Side-chain recognition between a minibinder and a DUF2267 protein

The target is a DUF2267 domain-containing protein from Alphaproteobacteria.

Target sequence: MDVQDIVNTVSQKAGLDQATTEKVVGTIFSVLEHEAEGTSASSFFAKIPGADALAQKYDVMAAPAGGGGGFLSSLQGALGGVLGEKAGALVNGLAALKASGLDLAQIQKAGETLVQQAEAAAGPDLTNQVLGSVPSLKSHLGLG

Starting binder sequence: SEEEEEVDAIAIAEGVALAKELLKKAKSPRERFIYTFKAITYAIDLRDELMEELRKRRRKKNN

Backbone model:
């Protein structure tokens, strides 16, 4: 399963055109590239041919999205209190998607479908390992 | 401005509240991803909505 297979499935299930879906998938993969720990992220992207290239095409740290810089920084800090870590790249990426004109339901459906496809492509264990390696997404299961 | 700071604060507070509610339900890193995703997009969307309402109010006042 390559990145184009994932884009096609997300496009179909979320009801988005191909170009919009590429932007969503590439943006989320860019977030993982910037925030996930390198070993699990490298292994994850190796399972999905073309994912790395798509992430670079939609690099969330290349330019500010939407012009809400102070707001986005404050939101990141406030969520850090809930998550235990700041969510910088994720906040930037989602701001970029909102600026593209996507509505909340479309973005959420695409994200859910993308995670399901990532689990199908790389397996649930590696996918959970990559997501769990992102500091802002780490679970606080009462162990820490 | 103070009004814009207040808009930001409201949107952030609502996003944080949603994150707290949803993350209580999260059982896996996958669910934390989806729920964090929802809370962030909600906060951004709410901020844009409130800012547009502020702009409409300012235009209606026309100095």
């Amino acid at each position: 399963m390559d990145v184009q297979d994932i884009v096609n499935t997300v496009s179909q299930k979320a009801g988005l055109d191909q170009a919009t879906t590429e932007k969503v998938v590439g943006t989320i993969f860019s977030v993982l590239e910037h925030e996930a720990e390198g070993t699990s992220a490298s292994s994850f992207f190796a399972k999905i041919p073309g994912a790395d290239a798509l992430a670079q095409k939609y690099d969330v740290m290349a330019a500010p999205a939407g012009g809400g810089g102070g707001f986005l920084s404050s939101l990141q800090g406030a969520l850090g209190g809930v998550l235990g870590e700041k969510a910088g790249a994720l906040v930037n990426g989602l701001a970029a998607l909102k600026a593209s004109g996507l509505d909340l339901a479309q973005i959420q459906k695409a994200g859910e479908t993308l995670v399901q496809q990532a689990e199908a492509a790389a397996g649930p264990d590696l996918t959970n390992q990559v997501l769990g390696s992102v500091p802002s997404l780490k679970s606080h299961l009462g162990l820490g | 401005s103070e009004e814009e700071e207040e808009v930001d604060a409201i949107a952030i507070a609502e996003g944080v509240a949603l994150a707290k509610e949803l993350l209580k339900k999260a059982k896996s890193p996958r669910e934390r991803f989806i729920y964090t995703f929802k809370a962030i997009t909600y906060a951004i969307d709410l901020r844009d909505e409130l800012m547009e309402e502020l702009r409409k109010r300012r235009r209606k006042k026309n100095n």

All structures and binding outcomes described here are computed predictions, and none has been measured.

The first round applies F33V and A43L to the starting binder, which serves as the reference until a variant improves on it. The variant is predicted to bind far worse. Both sites lie in binder helix 2, where Phe33 rests against target Ile28, Val115, Leu131 and Leu137, and Ala43 meets target Leu75. No reliable complex emerges, so it is only an inference that valine underfills the first site or leucine crowds the second.

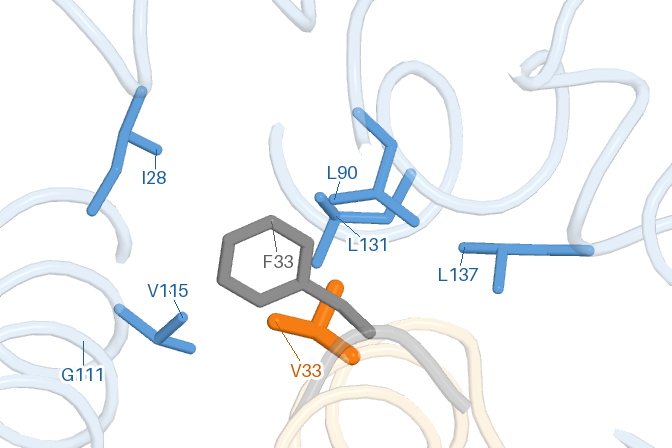
F33V is shown near target Ile28, Val115 and Leu131, with the old side chain gray, the new one orange and target residues blue. These views use one predicted model apiece and draw its polar contacts as dashes; the text follows the consensus of the predictions, so the two can differ.

Round two combines L23M, F33Y, A43L and D45E. The set can be called a heavy loser in predicted binding, and its placement is uncertain. Tyrosine would bring a hydroxyl among nonpolar groups, while glutamate lengthens the binder side chain that pairs with target Lys98. Binder Leu23, in helix 1, had little contact to lose. A43L is common to both rounds, which makes it suspect without isolating it.

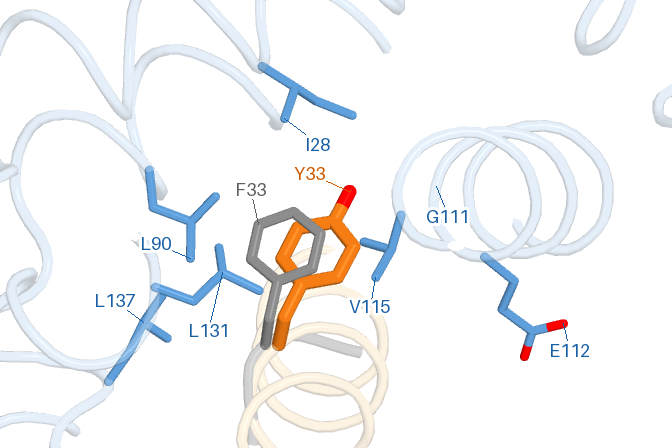
F33Y is laid onto the earlier pose, beside target Ile28, Val115, Leu131 and Leu137.

Round three introduces V16F, I34V, I40S and R47K. In brief, the prediction is much worse, with no dependable binding geometry. In the reference, binder Ile40 of helix 2 sits among target Leu79, Leu90, Val91 and Leu94, an oily setting ill suited to a small, polar serine. Phenylalanine may also be too large where binder Val16, in helix 1, meets target Ala78.

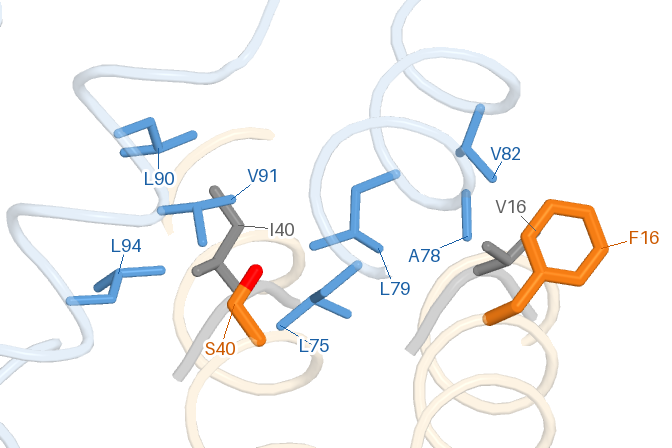
I40S and V16F are shown with target Ala78, Leu79, Leu90, Val91 and Leu94.

Round four makes I12M, I34V and K38P. Set against the reference, its computed binding is far inferior, and the binder cannot be placed reliably. Binder Ile12 had joined helix 1 to target Phe71, Ser74 and Leu75, while binder Ile34 and Lys38 met target Glu112 and Gln108, respectively. Proline is a plausible culprit, since it lacks the backbone hydrogen needed to continue helix 2 smoothly.

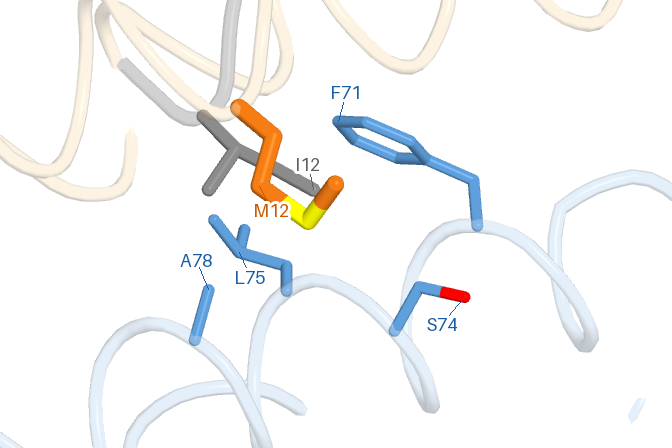
I12M is shown beside target Phe71, Ser74 and Leu75.

Round five pairs R30K with F33R. Under these mutations, interaction is predicted to be disfavored. The binder shifts, its residue 30 loses a salt bridge to target Glu119, and its Arg33 only grazes target Ser133 and Pro135. The cost of burying a charge probably keeps arginine out of the hydrophobic site that phenylalanine occupied.

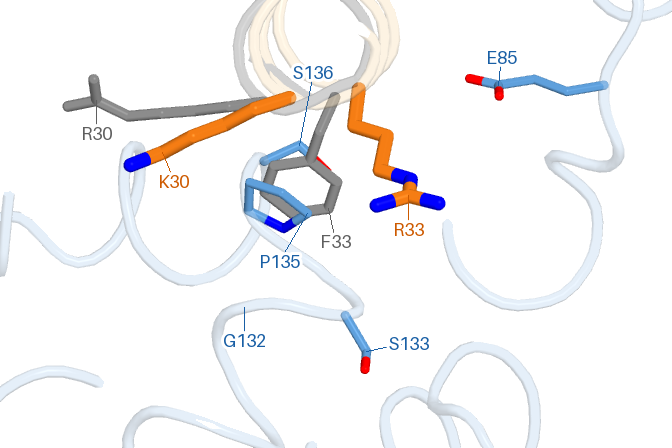
F33R and R30K are shown near target Ser133 and Pro135, with the old binder laid onto the new pose.

Round six brings P29A, I34F, F37I and R47Y, all in helix 2. Their predicted effect on binding is favorable, and all four enter the reference. Binder Phe34 spans target Gly111, Glu112 and Val115, where isoleucine reached only Glu112, and binder Tyr47 adds target Gly68 to the existing contact with Phe71. Each ring may profit from the room beside a glycine. The smaller binder residues cover less, Ala29 retaining target Leu131 and Ile37 lying against target Leu90 and Leu94. No single mutation can be credited.

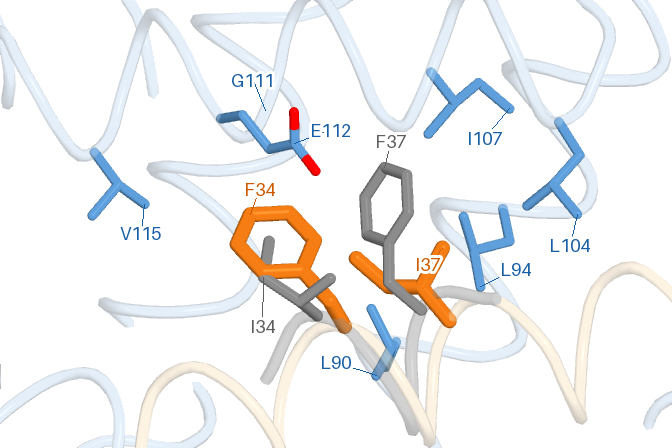
F37I and I34F are shown with target Leu90, Leu94, Gly111, Glu112 and Val115.

Round seven tries F34I and Y47W. This variant is expected to bind worse than the new reference. Binder Ile34 merely brushes target Val115, and binder Trp47 keeps target Phe71 but gives up Gly68. Both recently gained glycine contacts disappear, which supports the idea that at least one of those two rings is useful.

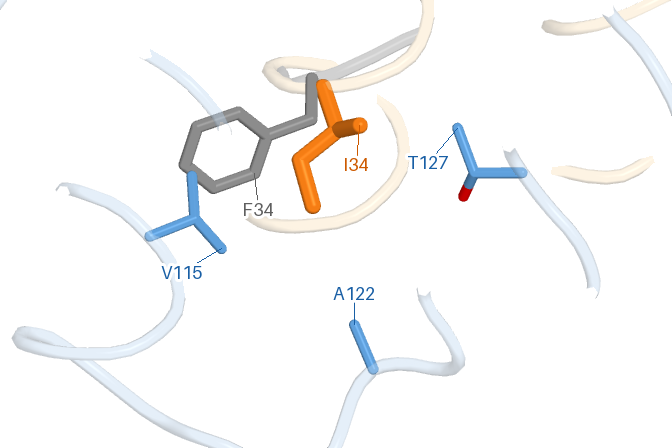
F34I is shown near target Val115, Ala122 and Thr127, with the old binder laid onto the new pose.

Round eight combines L23R, A29I and R32K. It counts as a loser in modelled binding, by a wide margin. Binder Ile29 adds target Gly132, but binder residue 32 trades target Leu137 for Leu141. Binder Arg23 skims target Val82 and His140 with no acidic partner on the target. That unpaired charge may be costly, although the contacts hardly explain so large a decline.

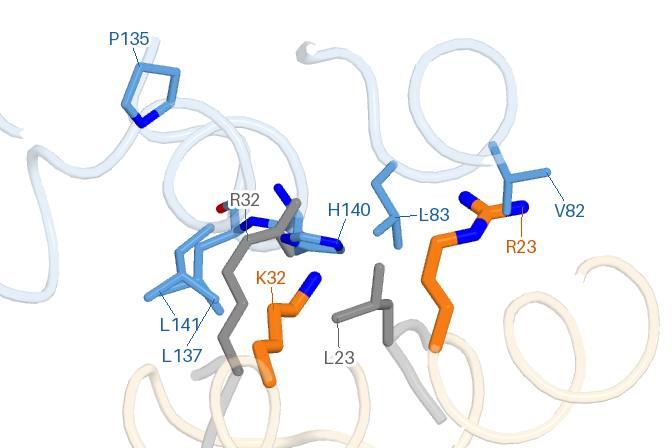
L23R and R32K are shown with target Val82, Leu137, His140 and Leu141.

Round nine makes K24T and R32L. In a word, the prediction is neutral, and neither mutation is kept. Binder Leu32, in helix 2, preserves the contact with target Leu137 and adds target His140, which binder Thr24 scarcely reaches. Nonpolar contact may therefore serve about as well as charge at position 32.

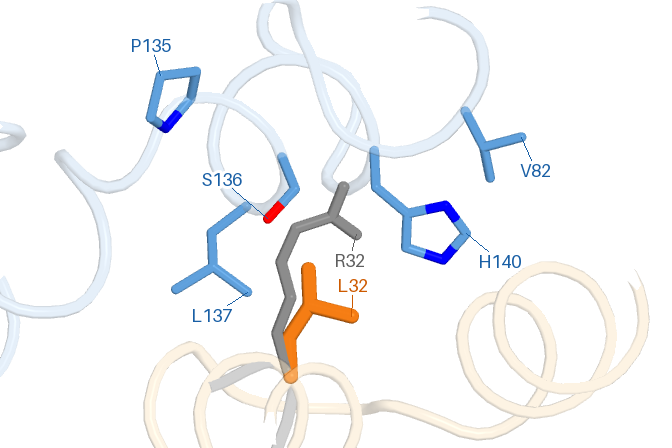
R32L is shown beside target Pro135, Leu137 and His140.

Round ten pairs L23M with F33L. Compared with the reference, its predicted binding is greatly inferior. The binder moves, its residue 33 leaving target Leu131 and Val134 for Leu32 and Leu114, and its Met23 meeting target Glu35. Binder Thr36 and Ile37 both lose target Leu90. Hydrophobicity alone seems insufficient at position 33, though the methionine may share responsibility.

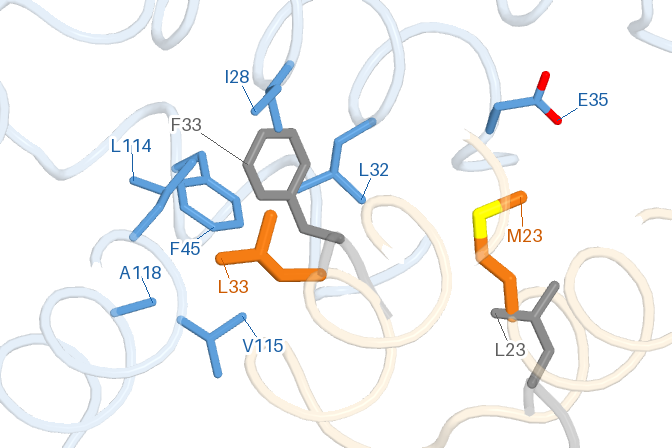
F33L and L23M are shown near target Leu32, Glu35 and Leu114, with the old binder laid onto the new pose.

Round eleven introduces V16W and F34Q. With this pair, interaction is expected to be strongly disfavored, and no credible complex results. Tryptophan may not fit where binder Val16 nestles against target Ala78 and Leu79. Glutamine, meanwhile, substitutes a flexible polar group for the ring covering target Gly111, Glu112 and Val115.

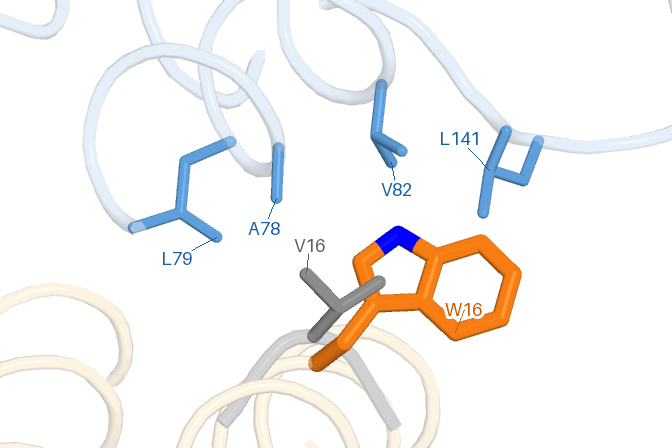
V16W is shown with target Ala78, Leu79 and Val82.

Round twelve makes D8N and T41V. The computed effect is favorable, and both mutations are carried forward. Binder Asn8, in helix 1, touches target Phe71 as aspartate did. In helix 2, binder Val41 keeps target Lys98 and Leu104 and gains Leu94. Exchanging a hydroxyl for a methyl plausibly suits these leucines, though removing a charge beside the target's aromatic ring could also help.

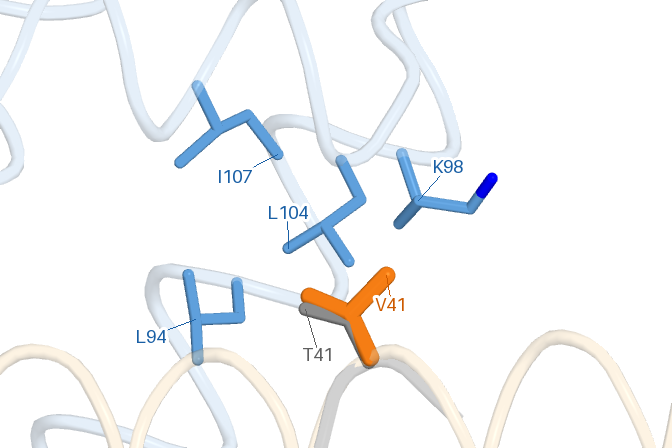
T41V is shown among target Leu94, Lys98, Leu104 and Ile107.

Round thirteen pairs A19F with I40A. The variant is predicted to bind much more weakly. Binder Phe19 reaches from helix 1 to target Leu79, Val82 and Leu83, where alanine made little contact. Binder Ala40, however, retains only a faint touch on the hydrophobic cluster that isoleucine filled. The added ring apparently cannot repay that loss, or carries a cost of its own.

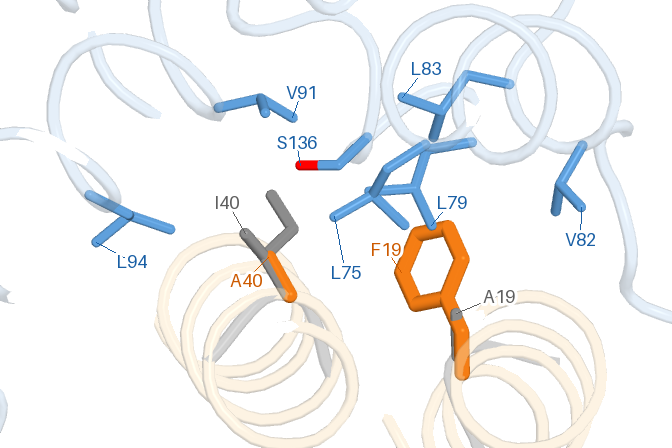
I40A and A19F are shown with target Leu79, Val82, Leu83, Val91 and Leu94.

Round fourteen combines K20Q, L23F and D45L. The prediction makes this set a heavy loser. Binder Gln20 keeps target Val82, and binder Phe23 extends from target Leu137 to Leu83 and Pro135. Binder Leu45 still touches target Lys98 but cannot form the former salt bridge. Binder Asp48 takes up that pairing, so the lost charge is at best a partial explanation.

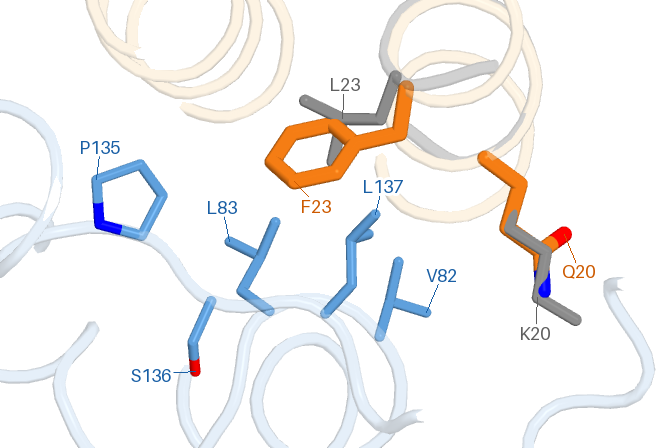
L23F and K20Q are shown beside target Val82, Leu83, Pro135 and Leu137.

Round fifteen brings A11T, K24V, I40V and I44F. Summed up in a word, predicted binding is worse. Binder Thr11 stays against target Phe71, and binder residue 24 remains off the interface. Binder Phe44 spreads beyond target Leu72 and Ala95 to neighbors including Phe71 and Leu75, yet binder Val40 loses target Leu79 and Leu90. Again, wider contact elsewhere does not appear to offset a shorter residue 40.

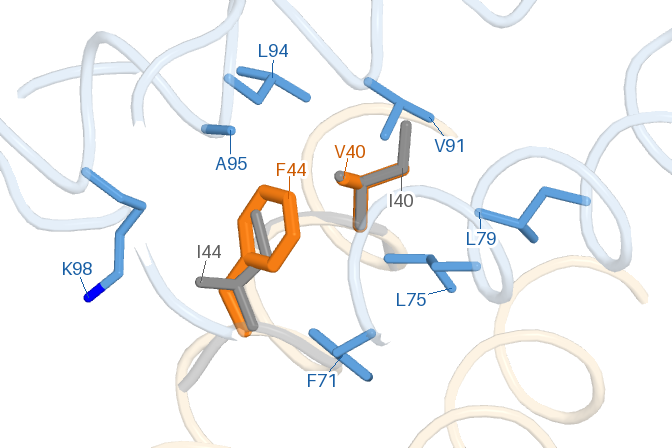
I44F and I40V are shown with target Phe71, Leu75, Val91, Leu94 and Ala95.

Round sixteen tries I12V and F34N. Beside the reference, its modelled binding is inferior. Binder Val12 retains target Phe71, Ser74 and Leu75, whereas binder Asn34 only skirts target Gln108 and Glu112. The loss of aromatic cover over target Gly111 and Val115 is the likelier cause.

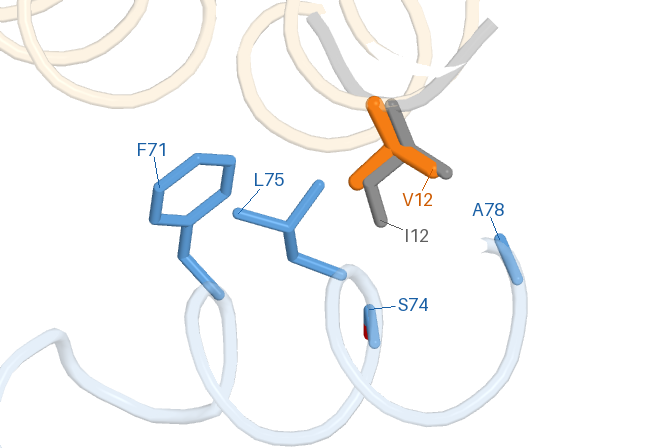
I12V is shown next to target Phe71, Ser74 and Leu75.

Round seventeen makes F33I and V41T. Under these mutations, interaction is predicted to be sharply disfavored. Binder Ile33 finds no lasting partner in place of target Leu131 and Val134, and binder Thr41 holds target Leu104 while losing Leu94 and Lys98. A branched side chain probably lacks the reach of the ring, and the restored hydroxyl may compound the loss.

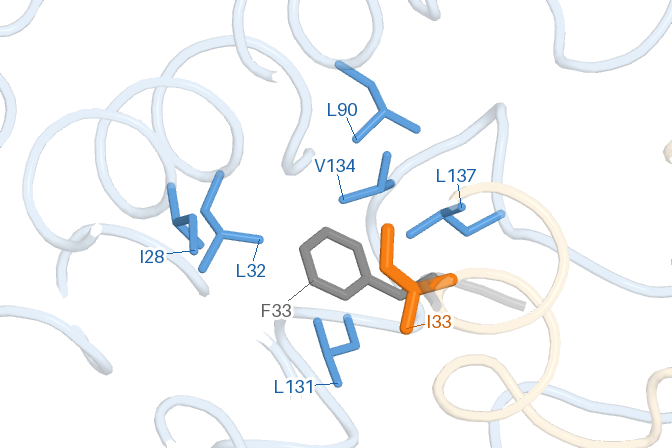
F33I is shown with target Leu131, Val134 and Leu137.

Round eighteen combines R30K, K38Q and V41M. The expected effect on binding is favorable, and the variant becomes the reference. Binder Lys30 preserves the salt bridge to target Glu119 and adds Val115, while binder Gln38 remains marginal. Binder Met41 keeps valine's partners and also reaches target Ile107, and binder Asp48 pairs with target Lys98. The longer, flexible methionine may fill its site better, but its contribution is not isolated.

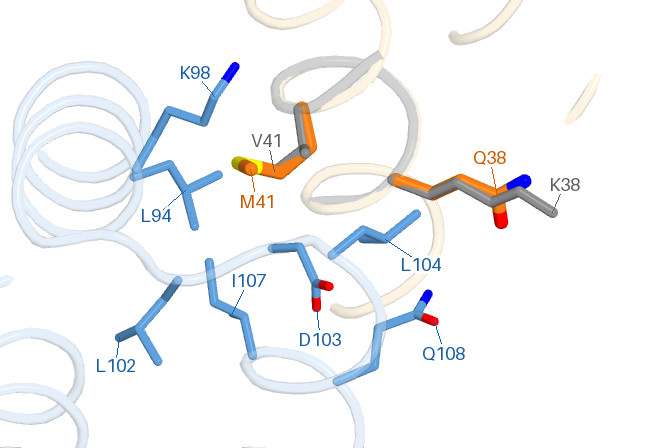
V41M and K38Q are shown with target Leu94, Lys98, Leu104, Ile107 and Gln108.

This variant is the best overall, with a confidently modelled interface and far better predicted binding than the start. It carries D8N, P29A, R30K, I34F, F37I, K38Q, T41M and R47Y.

Final binder sequence: SEEEEEVNAIAIAEGVALAKELLKKAKSAKERFFYTIQAIMYAIDLYDELMEELRKRRRKKNN

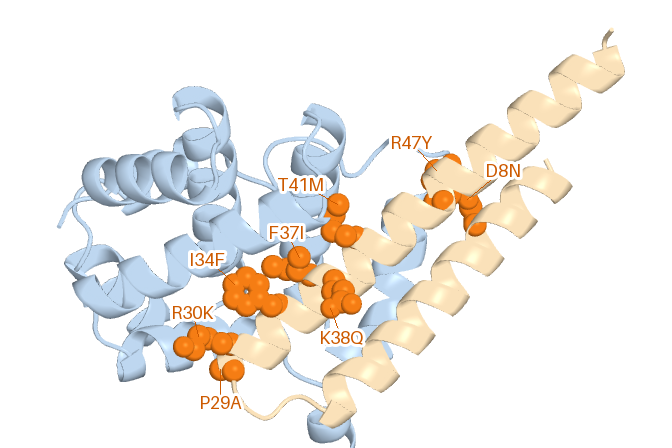
The whole final complex shows the target in pale blue and the binder in pale orange, with side chains that differ from the start as orange spheres.

The predictions favor a binder whose second helix presents a closely fitted hydrophobic face, although every round changes several residues and each preference is thus an inference. On that face they favor Phe33 against target Leu131 and Val134, Phe34 over target Gly111 and Val115, Ile40 among the target's leucines, and a nonpolar residue 41 reaching target Leu94 and Ile107. Around these, the best design places Tyr47 by target Gly68 and Phe71, a positive residue 30 opposite target Glu119, and acidic residues 45 and 48 opposite target Lys98. Binder helix 1 contributes compact aliphatic groups at positions 12 and 16. In the binder, the predictions argue against replacing Phe33, shortening Ile40 or making position 34 polar and, less directly, against replacing Leu23, adding bulk at 16 or 43, or putting proline in the middle of helix 2.